The target is 40S ribosomal protein S15a from Pentapetalae, a component of the small ribosomal subunit. Its site combines two helical stretches with neighbouring strands and loops, and the binder is an antibody Fv.

Target sequence: MGRRILNEALSAIVNAERRGKSTVHLNPVSSVISSFLHIMKHRGYIKGFQVYDPHRVGRITVELHGRINNCKAITYRQDIKAKDIEAYKSRTLPTRQWGYVVITTPDGVLDHEEAIKRNVGGQVLGYFH

Starting design: VH: QVQLVQSGAEVKKPGASVKVSCKASGYDITLYQMNWMRQAPGQGLEWMGWISAKLRGSKYADKFQGRVTFTLDTSISTAYMELSRLRSDDTAVYYCARFDHIGYVALDYWGQGTLVTVSS VL: DVVMTQSPLSLPVTLGQPASISCRSSQSLEDTYGYNYLHWYLQKPGQSPQLLIYKASNRFSGVPDRFSGSGSGTDFTLKISRVEAEDVGVYYCMQTDRSPRTFGQGTKLEIK

Predicted complex (target, then binder):
């Protein structure tokens, strides 16, 4: 369910970034989208985001600053064990220092660095770089 | 409206097994973890583990490893907890609770509890 | 295992007065993103637990605004600004940062 909505949201962000826009509006809101954006903000890829009317359909305004090359949801099931995260990152991201893999784990939605630190694996949600 | 309805109280003898059911409604059980806890009479809460169809796995607290099994029947939206080789100190109220591992990272809705009494 | 320690264990309160419950973890519950995986539950007499506060400070849907949570790392507090009769029960903190997931021993709130 949330994968299609996440994929659409990330596509809108990439399109807005490539057109040089300073903001992009997303709907509907989901916990998956919010969690993904929070990681992007923490890692400095977006300035921030605001969630409006979270109890209804809701919408998100994302503040951009031109640091996103790409962000993409993985629409097929991809499970990874904690020990295999580094290999997956190397195959998926363009460089060793560019970007993050985002994983839904038993302990929450984490990027690959936090997942490795906690020694947890899970299902890949997507990546950004 | 999310609701978890558990099977009724059970009385068992030491050495037997018990299987508690937890029927979910108001959401898709394949999208959330189901956690199991227990509470001995007059005592606090103890986490037993979780099962998840989405994550294709389960985790059992070390104390229960080898004695407890979690299963799901997604066709009837029901989770099960089976505890074997029962002892008198397994007398407790057993709870299922939904765990939102994406959003809250917390147990948000609980079943009503199932009293299991183990006595000779 | 992360040990969760609540204080006080028994809390008699006059109706309409504030209440405060402390929870301390043996290890930090804060992740890289600043989230604290500490939650508060109320178990009313004869009922199953219900979620009050998640991730240290966020009220769950339907929880009155007289309940608030605060704290980070290892020290957390649940506050009730004005205690009502329906607030009677046992309050538990719970951590979900590490396996096994663990609860505090409980704080029994009573109207005196």
């Amino acid at each position: 369910m949330g994968r299609r909505i996440l994929n659409e949201a990330l596509s809108a962000i990439v399109n807005a970034e490539r057109r040089g826009k300073s903001t992009v509006h997303l709907n509907p809101v989901s916990s998956v989208i919010s969690s993904f954006l929070h990681i992007m903000k923490h890692r400095g890829y977006i300035k921030g985001f605001q969630v409006y009317d979270p109890h209804r359909v809701g919408r998100i305004t994302v503040e951009l600053h031109g640091r996103i090359n790409n962000c993409k949801a993985i629409t097929y099931r991809q499970d990874i064990k904690a020990k295999d995260i580094e290999a997956y990152k190397s195959r998926t991201l363009p460089t060793r220092q560019w970007g993050y893999v985002v994983i839904t784990t038993p302990d929450g939605v984490l990027d690959h660095e936090e997942a490795i630190k906690r020694n947890v694996g899970g299902q890949v949600l997507g990546y950004f770089h | 409206q999310v609701q978890l309805v558990q099977s009724g109280a059970e009385v068992k003898k030491p050495g037997a097994s018990v299987k508690v059911s937890c029927k979910a409604s108001g959401y898709d059980i394949t999208l959330y973890q189901m956690n199991w806890m227990r509470q001995a009479p007059g005592q606090g809460l103890e986490w037993m583990g979780w099962i998840s169809a989405k994550l294709r796995g389960s985790k059992y607290a070390d104390k229960f490893q080898g004695r407890v099994t979690f299963t799901l029947d997604t066709s009837i939206s029901t989770a099960y907890m089976e505890l074997s080789r029962l002892r008198s100190d397994d007398t407790a109220v057993y709870y299922c609770a939904r765990f939102d591992h994406i959003g809250y990272v917390a147990l948000d809705y609980w079943g009503q509890g199932t009293l299991v009494t183990v006595s000779s | 295992d992360v040990v969760m320690t609540q204080s006080p264990l028994s809390l008699p309160v006059t109706l309409g007065q504030p209440a405060s419950i402390s929870c301390r973890s043996s290890q930090s519950l804060e992740d890289t993103y600043g989230y604290n995986y500490l939650h508060w539950y109320l178990q009313k007499p004869g009922q199953s637990p219900q979620l009050l506060i998640y991730k240290a400070s966020n009220r769950f849907s339907g929880v009155p605004d007289r309940f608030s949570g605060s704290g980070s790392g290892t020290d957390f507090t649940l506050k009730i600004s004005r205690v009502e009769a329906e607030d009677v029960g046992v309050y538990y903190c719970m951590q979900t940062d590490r396996s096994p997931r663990t609860f505090g021993q409980g704080t029994k709130l009573e109207i005196k």

On the target, the helical stretches span S31 to R43 and E114 to R118. The site also includes a strand-and-loop segment from T104 to D111, together with M1, R77, D79, G122 and Q123. Numbering is sequential along each chain and follows no antibody convention.

All structures and binding outcomes here come from computational prediction, not measurement. Each mutant is made from and compared with the template, the best design so far.

## Mutant 1: heavy-chain position 33

With Q to W at heavy-chain position 33, the interface is predicted to bind far worse. Heavy-chain Q33 hydrogen-bonds to the backbone of target P106, whereas the mutant cannot be placed reliably. The bulky indole probably cannot reproduce that bond in the available space.

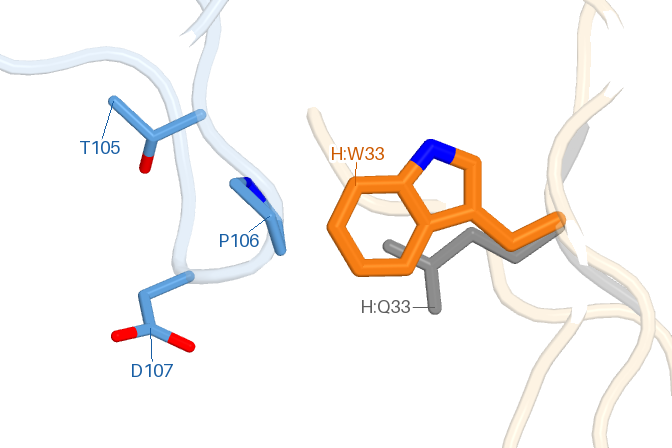
Q to W at heavy-chain position 33, overlaid on the template pose, with the old side chain gray, the new one orange and target T105, P106 and D107 blue. Throughout, dashed lines are the polar contacts of just the one model drawn; the text counts only contacts that most of the models share.

## Mutant 2: heavy-chain position 103

For G to F at heavy-chain position 103, the computed verdict is detrimental. The glycine only grazes target S31, and the mutant's binding geometry is uncertain. There may be too little room for a ring.

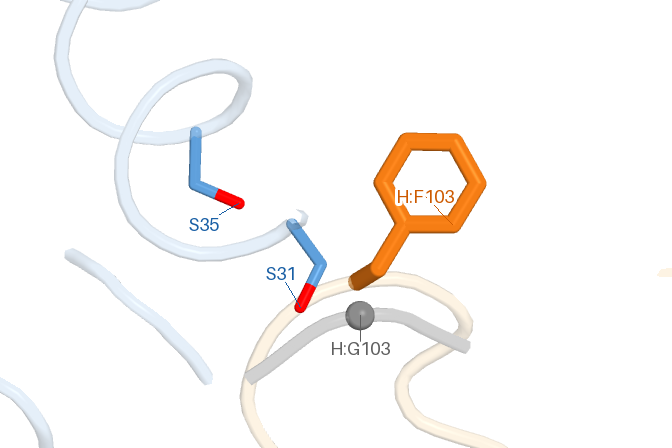
G to F at heavy-chain position 103, with target S31 and S35.

## Mutant 3: light-chain position 32

With T to R at light-chain position 32, the binder is expected to fall far short of the template. The threonine hydrogen-bonds to target E114, and no dependable pose emerges with arginine. Although its charge complements glutamate, arginine may be too long for this contact.

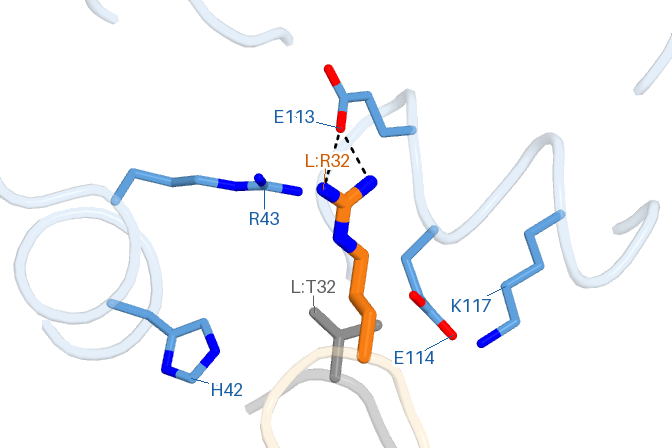
T to R at light-chain position 32, with target H42, R43, E114 and K117.

## Mutant 4: heavy-chain position 103

With G to L at heavy-chain position 103, modelled binding is worse. Glycine's glancing contact with target S31 gives way to an unresolved complex. As with phenylalanine, crowding is a plausible cause.

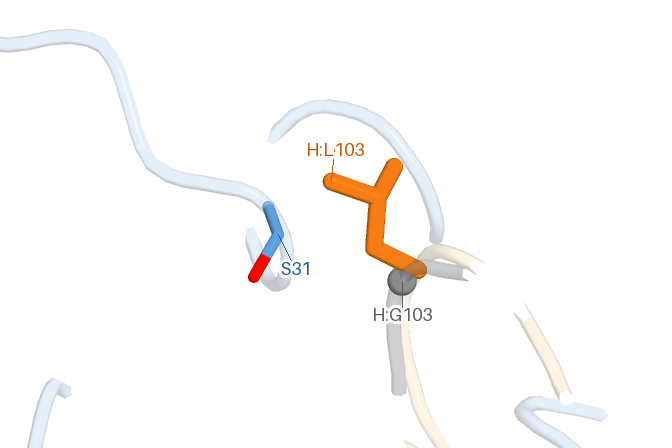
G to L at heavy-chain position 103, with target S31.

## Mutant 5: light-chain position 37

The edit Y to H at light-chain position 37 is predicted to be detrimental. The tyrosine only brushes target D107 and R118, and the mutant has no trustworthy placement. These faint contacts do not explain the loss.

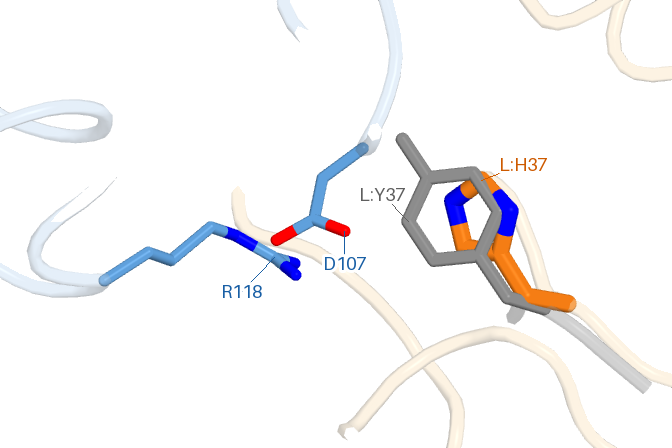
Y to H at light-chain position 37, with target D107 and R118.

## Mutant 6: light-chain position 33

With Y to W at light-chain position 33, the binder is predicted to underperform the template by a wide margin. The tyrosine nestles against target H38, I39, H42, L110 and D111, and hydrogen-bonds to both the backbone and side chain of D111. The mutant settles into no clear pose, suggesting that tryptophan fits this niche poorly.

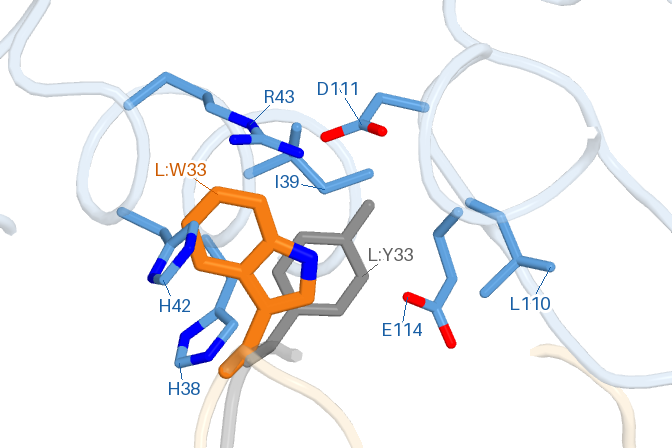
Y to W at light-chain position 33, overlaid on the template pose, with target H38, I39, H42 and D111.

## Mutant 7: heavy-chain position 105 and light-chain position 33

With V to Y at heavy-chain position 105 and Y to R at light-chain position 33, computed binding is far worse. In the template, the valine lightly contacts target D107 and G108, while the tyrosine occupies its niche beside target D111. The mutant's arrangement is uncertain. Losing that tyrosine is a plausible cause, but neither edit is tested alone.

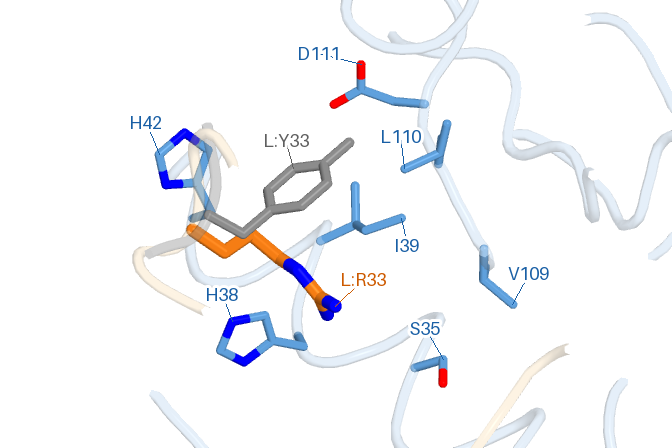
Y to R at light-chain position 33, overlaid on the template pose, with target H38, H42, L110 and D111.

## Mutant 8: light-chain position 33

For Y to D at light-chain position 33, the predicted verdict is strongly detrimental. No reliable complex results. Aspartate is probably too short to replace the ring's packing, and target D111 may repel it.

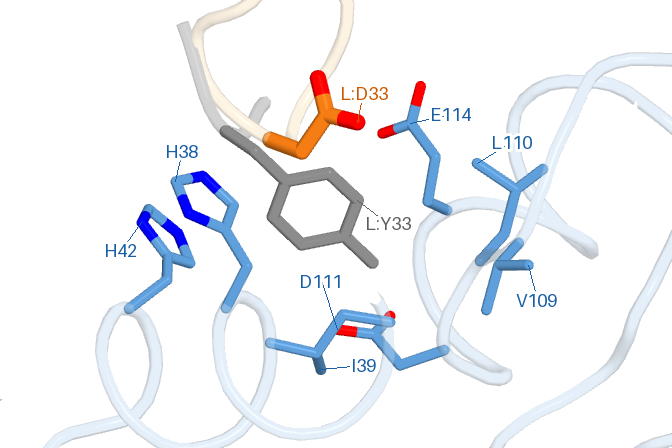
Y to D at light-chain position 33, overlaid on the template pose, with target H38, H42, D111 and E114.

## Mutant 9: light-chain position 32

With T to N at light-chain position 32, the binder is expected to trail far behind the template. Asparagine could in principle replace threonine's hydrogen bond to target E114, yet the mutant's pose is undetermined. Threonine's short, branched shape may matter as well as its polarity.

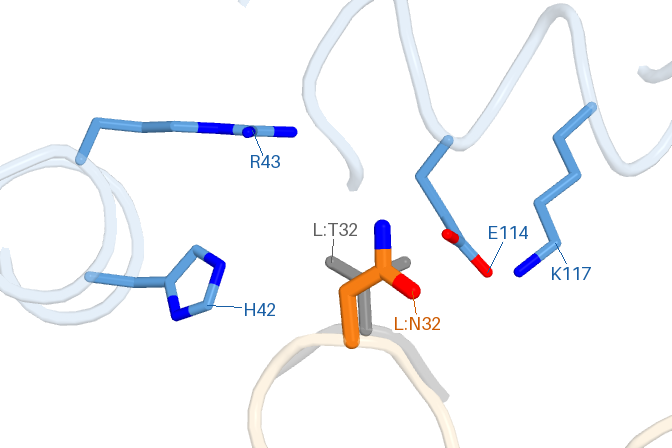
T to N at light-chain position 32, overlaid on the template pose, with target H42, E114 and K117.

## Mutant 10: light-chain position 33

With Y to F at light-chain position 33, the interface is predicted to bind far worse. Only the hydroxyl is removed, but the binder can no longer be positioned with confidence. This points to tyrosine's hydrogen bonds with target D111 as a requirement. The starting design remains the template.

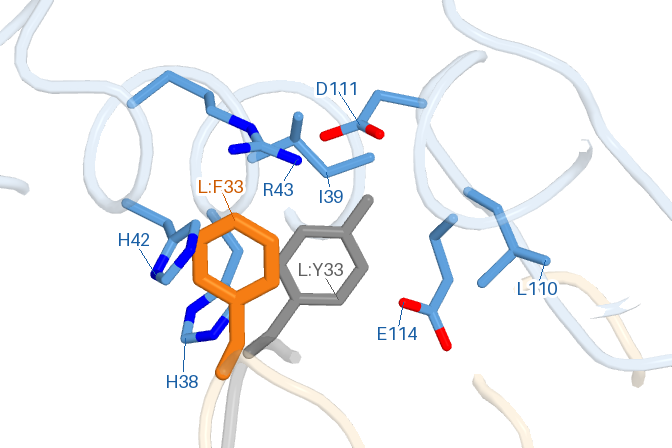
Y to F at light-chain position 33, overlaid on the template pose, with target H38, H42, L110 and D111.

## Mutant 11: heavy-chain position 54

For K to F at heavy-chain position 54, the computed verdict is beneficial. The residue's backbone keeps its hydrogen bond to target R77 and adds one to target Q123, against which the phenylalanine also rests. The added packing probably helps, as may removing a positive charge near target R77. This mutant becomes the template.

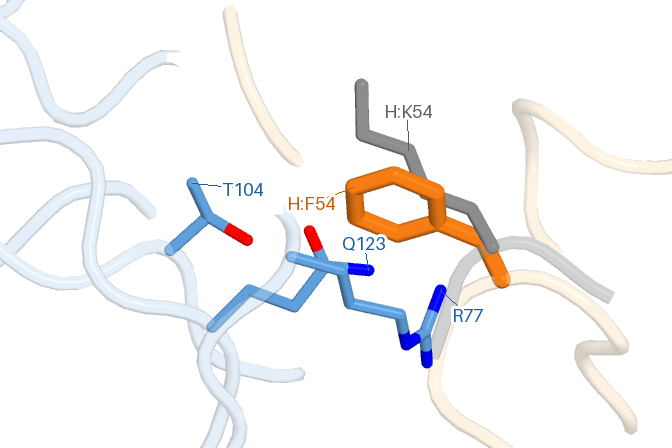
K to F at heavy-chain position 54, with target R77, T104 and Q123.

## Mutant 12: light-chain position 97

With D to L at light-chain position 97, the binder is predicted to outbind the template. Aspartate makes a salt bridge and a backbone hydrogen bond to target R118, which leucine merely skims. However, new salt bridges join light-chain D31 to target R118 and light-chain R101 to target D107, and these may outweigh the loss. The edit is carried forward.

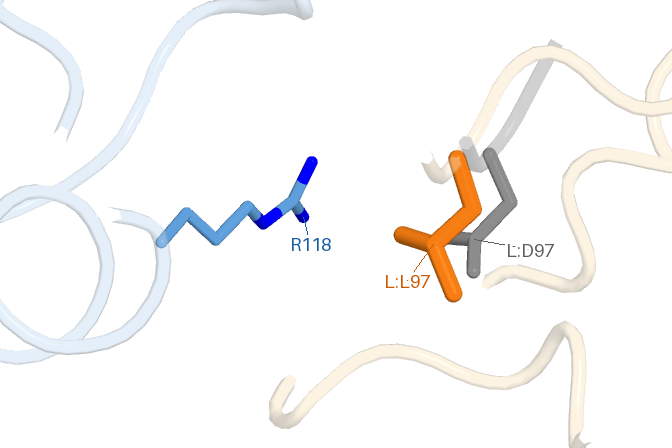
D to L at light-chain position 97, with target R118.

## Mutant 13: heavy-chain position 54

With F to Y at heavy-chain position 54, modelled binding is about the same. In the current template, phenylalanine lies against target M1, T104 and Q123. Tyrosine keeps the backbone bond to target R77 and gains hydrogen bonds to Q123, but retains only Q123 as a packing partner. The trade appears even, and phenylalanine stays.

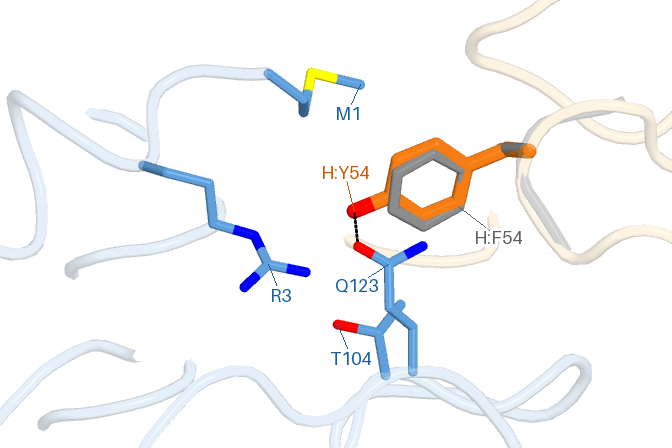
F to Y at heavy-chain position 54, with target M1, R3, T104 and Q123.

## Mutant 14: heavy-chain position 102

The edit I to G at heavy-chain position 102 is computed to be detrimental. Isoleucine sits against target S31, V32, T104 and V109, and its backbone hydrogen-bonds to target S35. Glycine keeps only marginal contact. A new hydrogen bond from light-chain Y37 to target R118 apparently cannot compensate, and the template is unchanged.

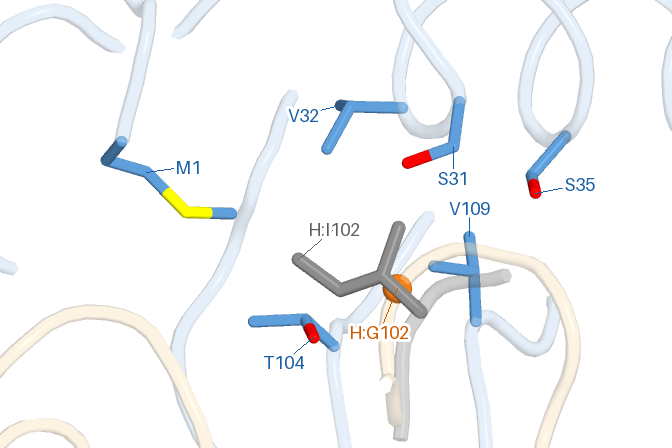
I to G at heavy-chain position 102, with target S31, V32, S35, T104 and V109.

## Mutant 15: heavy-chain position 55 and light-chain position 35

With L to F at heavy-chain position 55 and Y to D at light-chain position 35, the binder is predicted to outbind the template by a wide margin. Where leucine meets only target P106, phenylalanine spreads across T104, T105, P106 and G122. The aspartate preserves tyrosine's hydrogen bonding and packing with target H38.

Elsewhere, light-chain L97 now leans on target R118, light-chain D31 loses its salt bridge to that residue, and heavy-chain I102 loses its packing with target T104. The broader aromatic contact may contribute to the gain, but the effects of the two edits cannot be separated. Both enter the template.

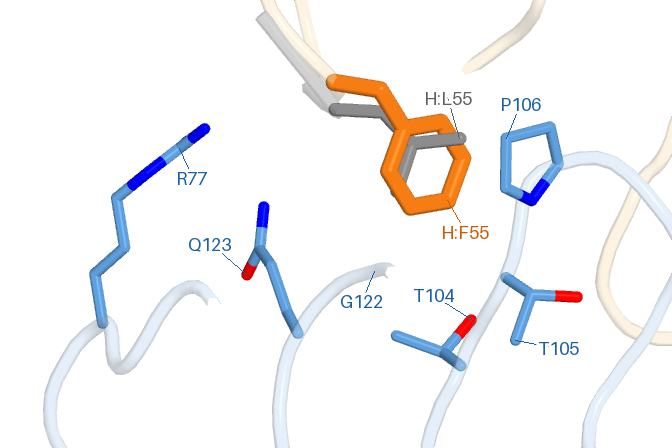
L to F at heavy-chain position 55, with target T104, T105, P106 and G122.

## Mutant 16: heavy-chain position 103 and light-chain position 98

With G to A at heavy-chain position 103 and R to L at light-chain position 98, predicted binding is essentially unchanged. Alanine, like glycine, just reaches target S31, and neither residue at light-chain position 98 contacts the target consistently. Heavy-chain H101 gains a hydrogen bond to target T104, while light-chain L97 loses its packing with target R118. Alanine seems small enough to be tolerated, at least in this pairing. Neither edit is retained.

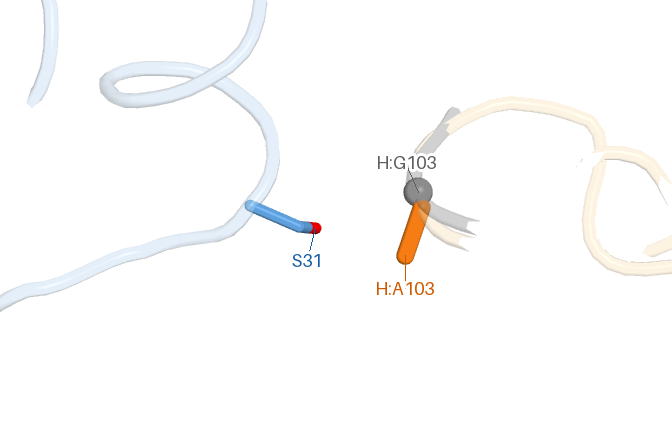
G to A at heavy-chain position 103, with target S31.

## The best design

Mutant 15 ranks highest, with a confidently modelled interface and far better predicted binding than the starting design. Its heavy-chain edits are K to F at position 54 and L to F at position 55. Its light-chain edits are Y to D at position 35 and D to L at position 97.

Final design: VH: QVQLVQSGAEVKKPGASVKVSCKASGYDITLYQMNWMRQAPGQGLEWMGWISAFFRGSKYADKFQGRVTFTLDTSISTAYMELSRLRSDDTAVYYCARFDHIGYVALDYWGQGTLVTVSS VL: DVVMTQSPLSLPVTLGQPASISCRSSQSLEDTYGDNYLHWYLQKPGQSPQLLIYKASNRFSGVPDRFSGSGSGTDFTLKISRVEAEDVGVYYCMQTLRSPRTFGQGTKLEIK

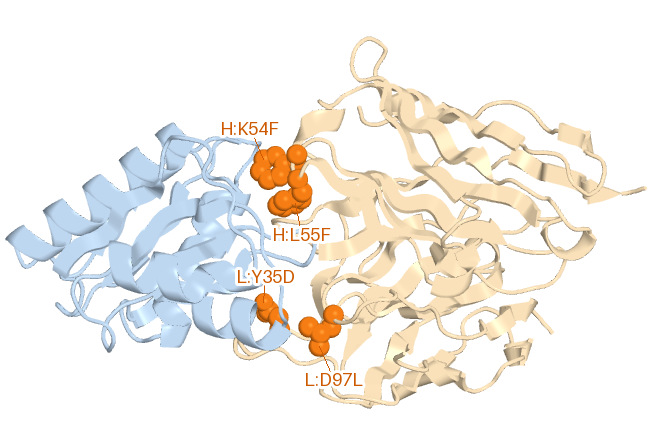
The final complex, with the target pale blue, the binder pale orange and side chains that differ from the start as orange spheres.

## What this target wants from a binder

On the light chain, the predictions favor T32, a compact hydrogen-bond partner for target E114, and Y33, which offers a ring to the helix around target H38 and a hydroxyl to target D111. Light-chain position 97 does better with leucine than aspartate, while light-chain position 35 can engage target H38 with either aspartate or tyrosine.

On the heavy chain, they favor an aromatic residue at position 54 against target Q123 and hydrophobic I102 against target V32 and V109. Heavy-chain F55, which covers target T104 to P106, is favored in combination with light-chain D35. Heavy-chain W50 and H101 also flank target P106, whose backbone takes hydrogen bonds from heavy-chain Q33 and light-chain R101.

The predictions argue against tryptophan at heavy-chain position 33, glycine at heavy-chain position 102, bulky side chains at heavy-chain position 103, histidine at light-chain position 37, and every replacement tried for light-chain T32 and Y33, even the conservative ones.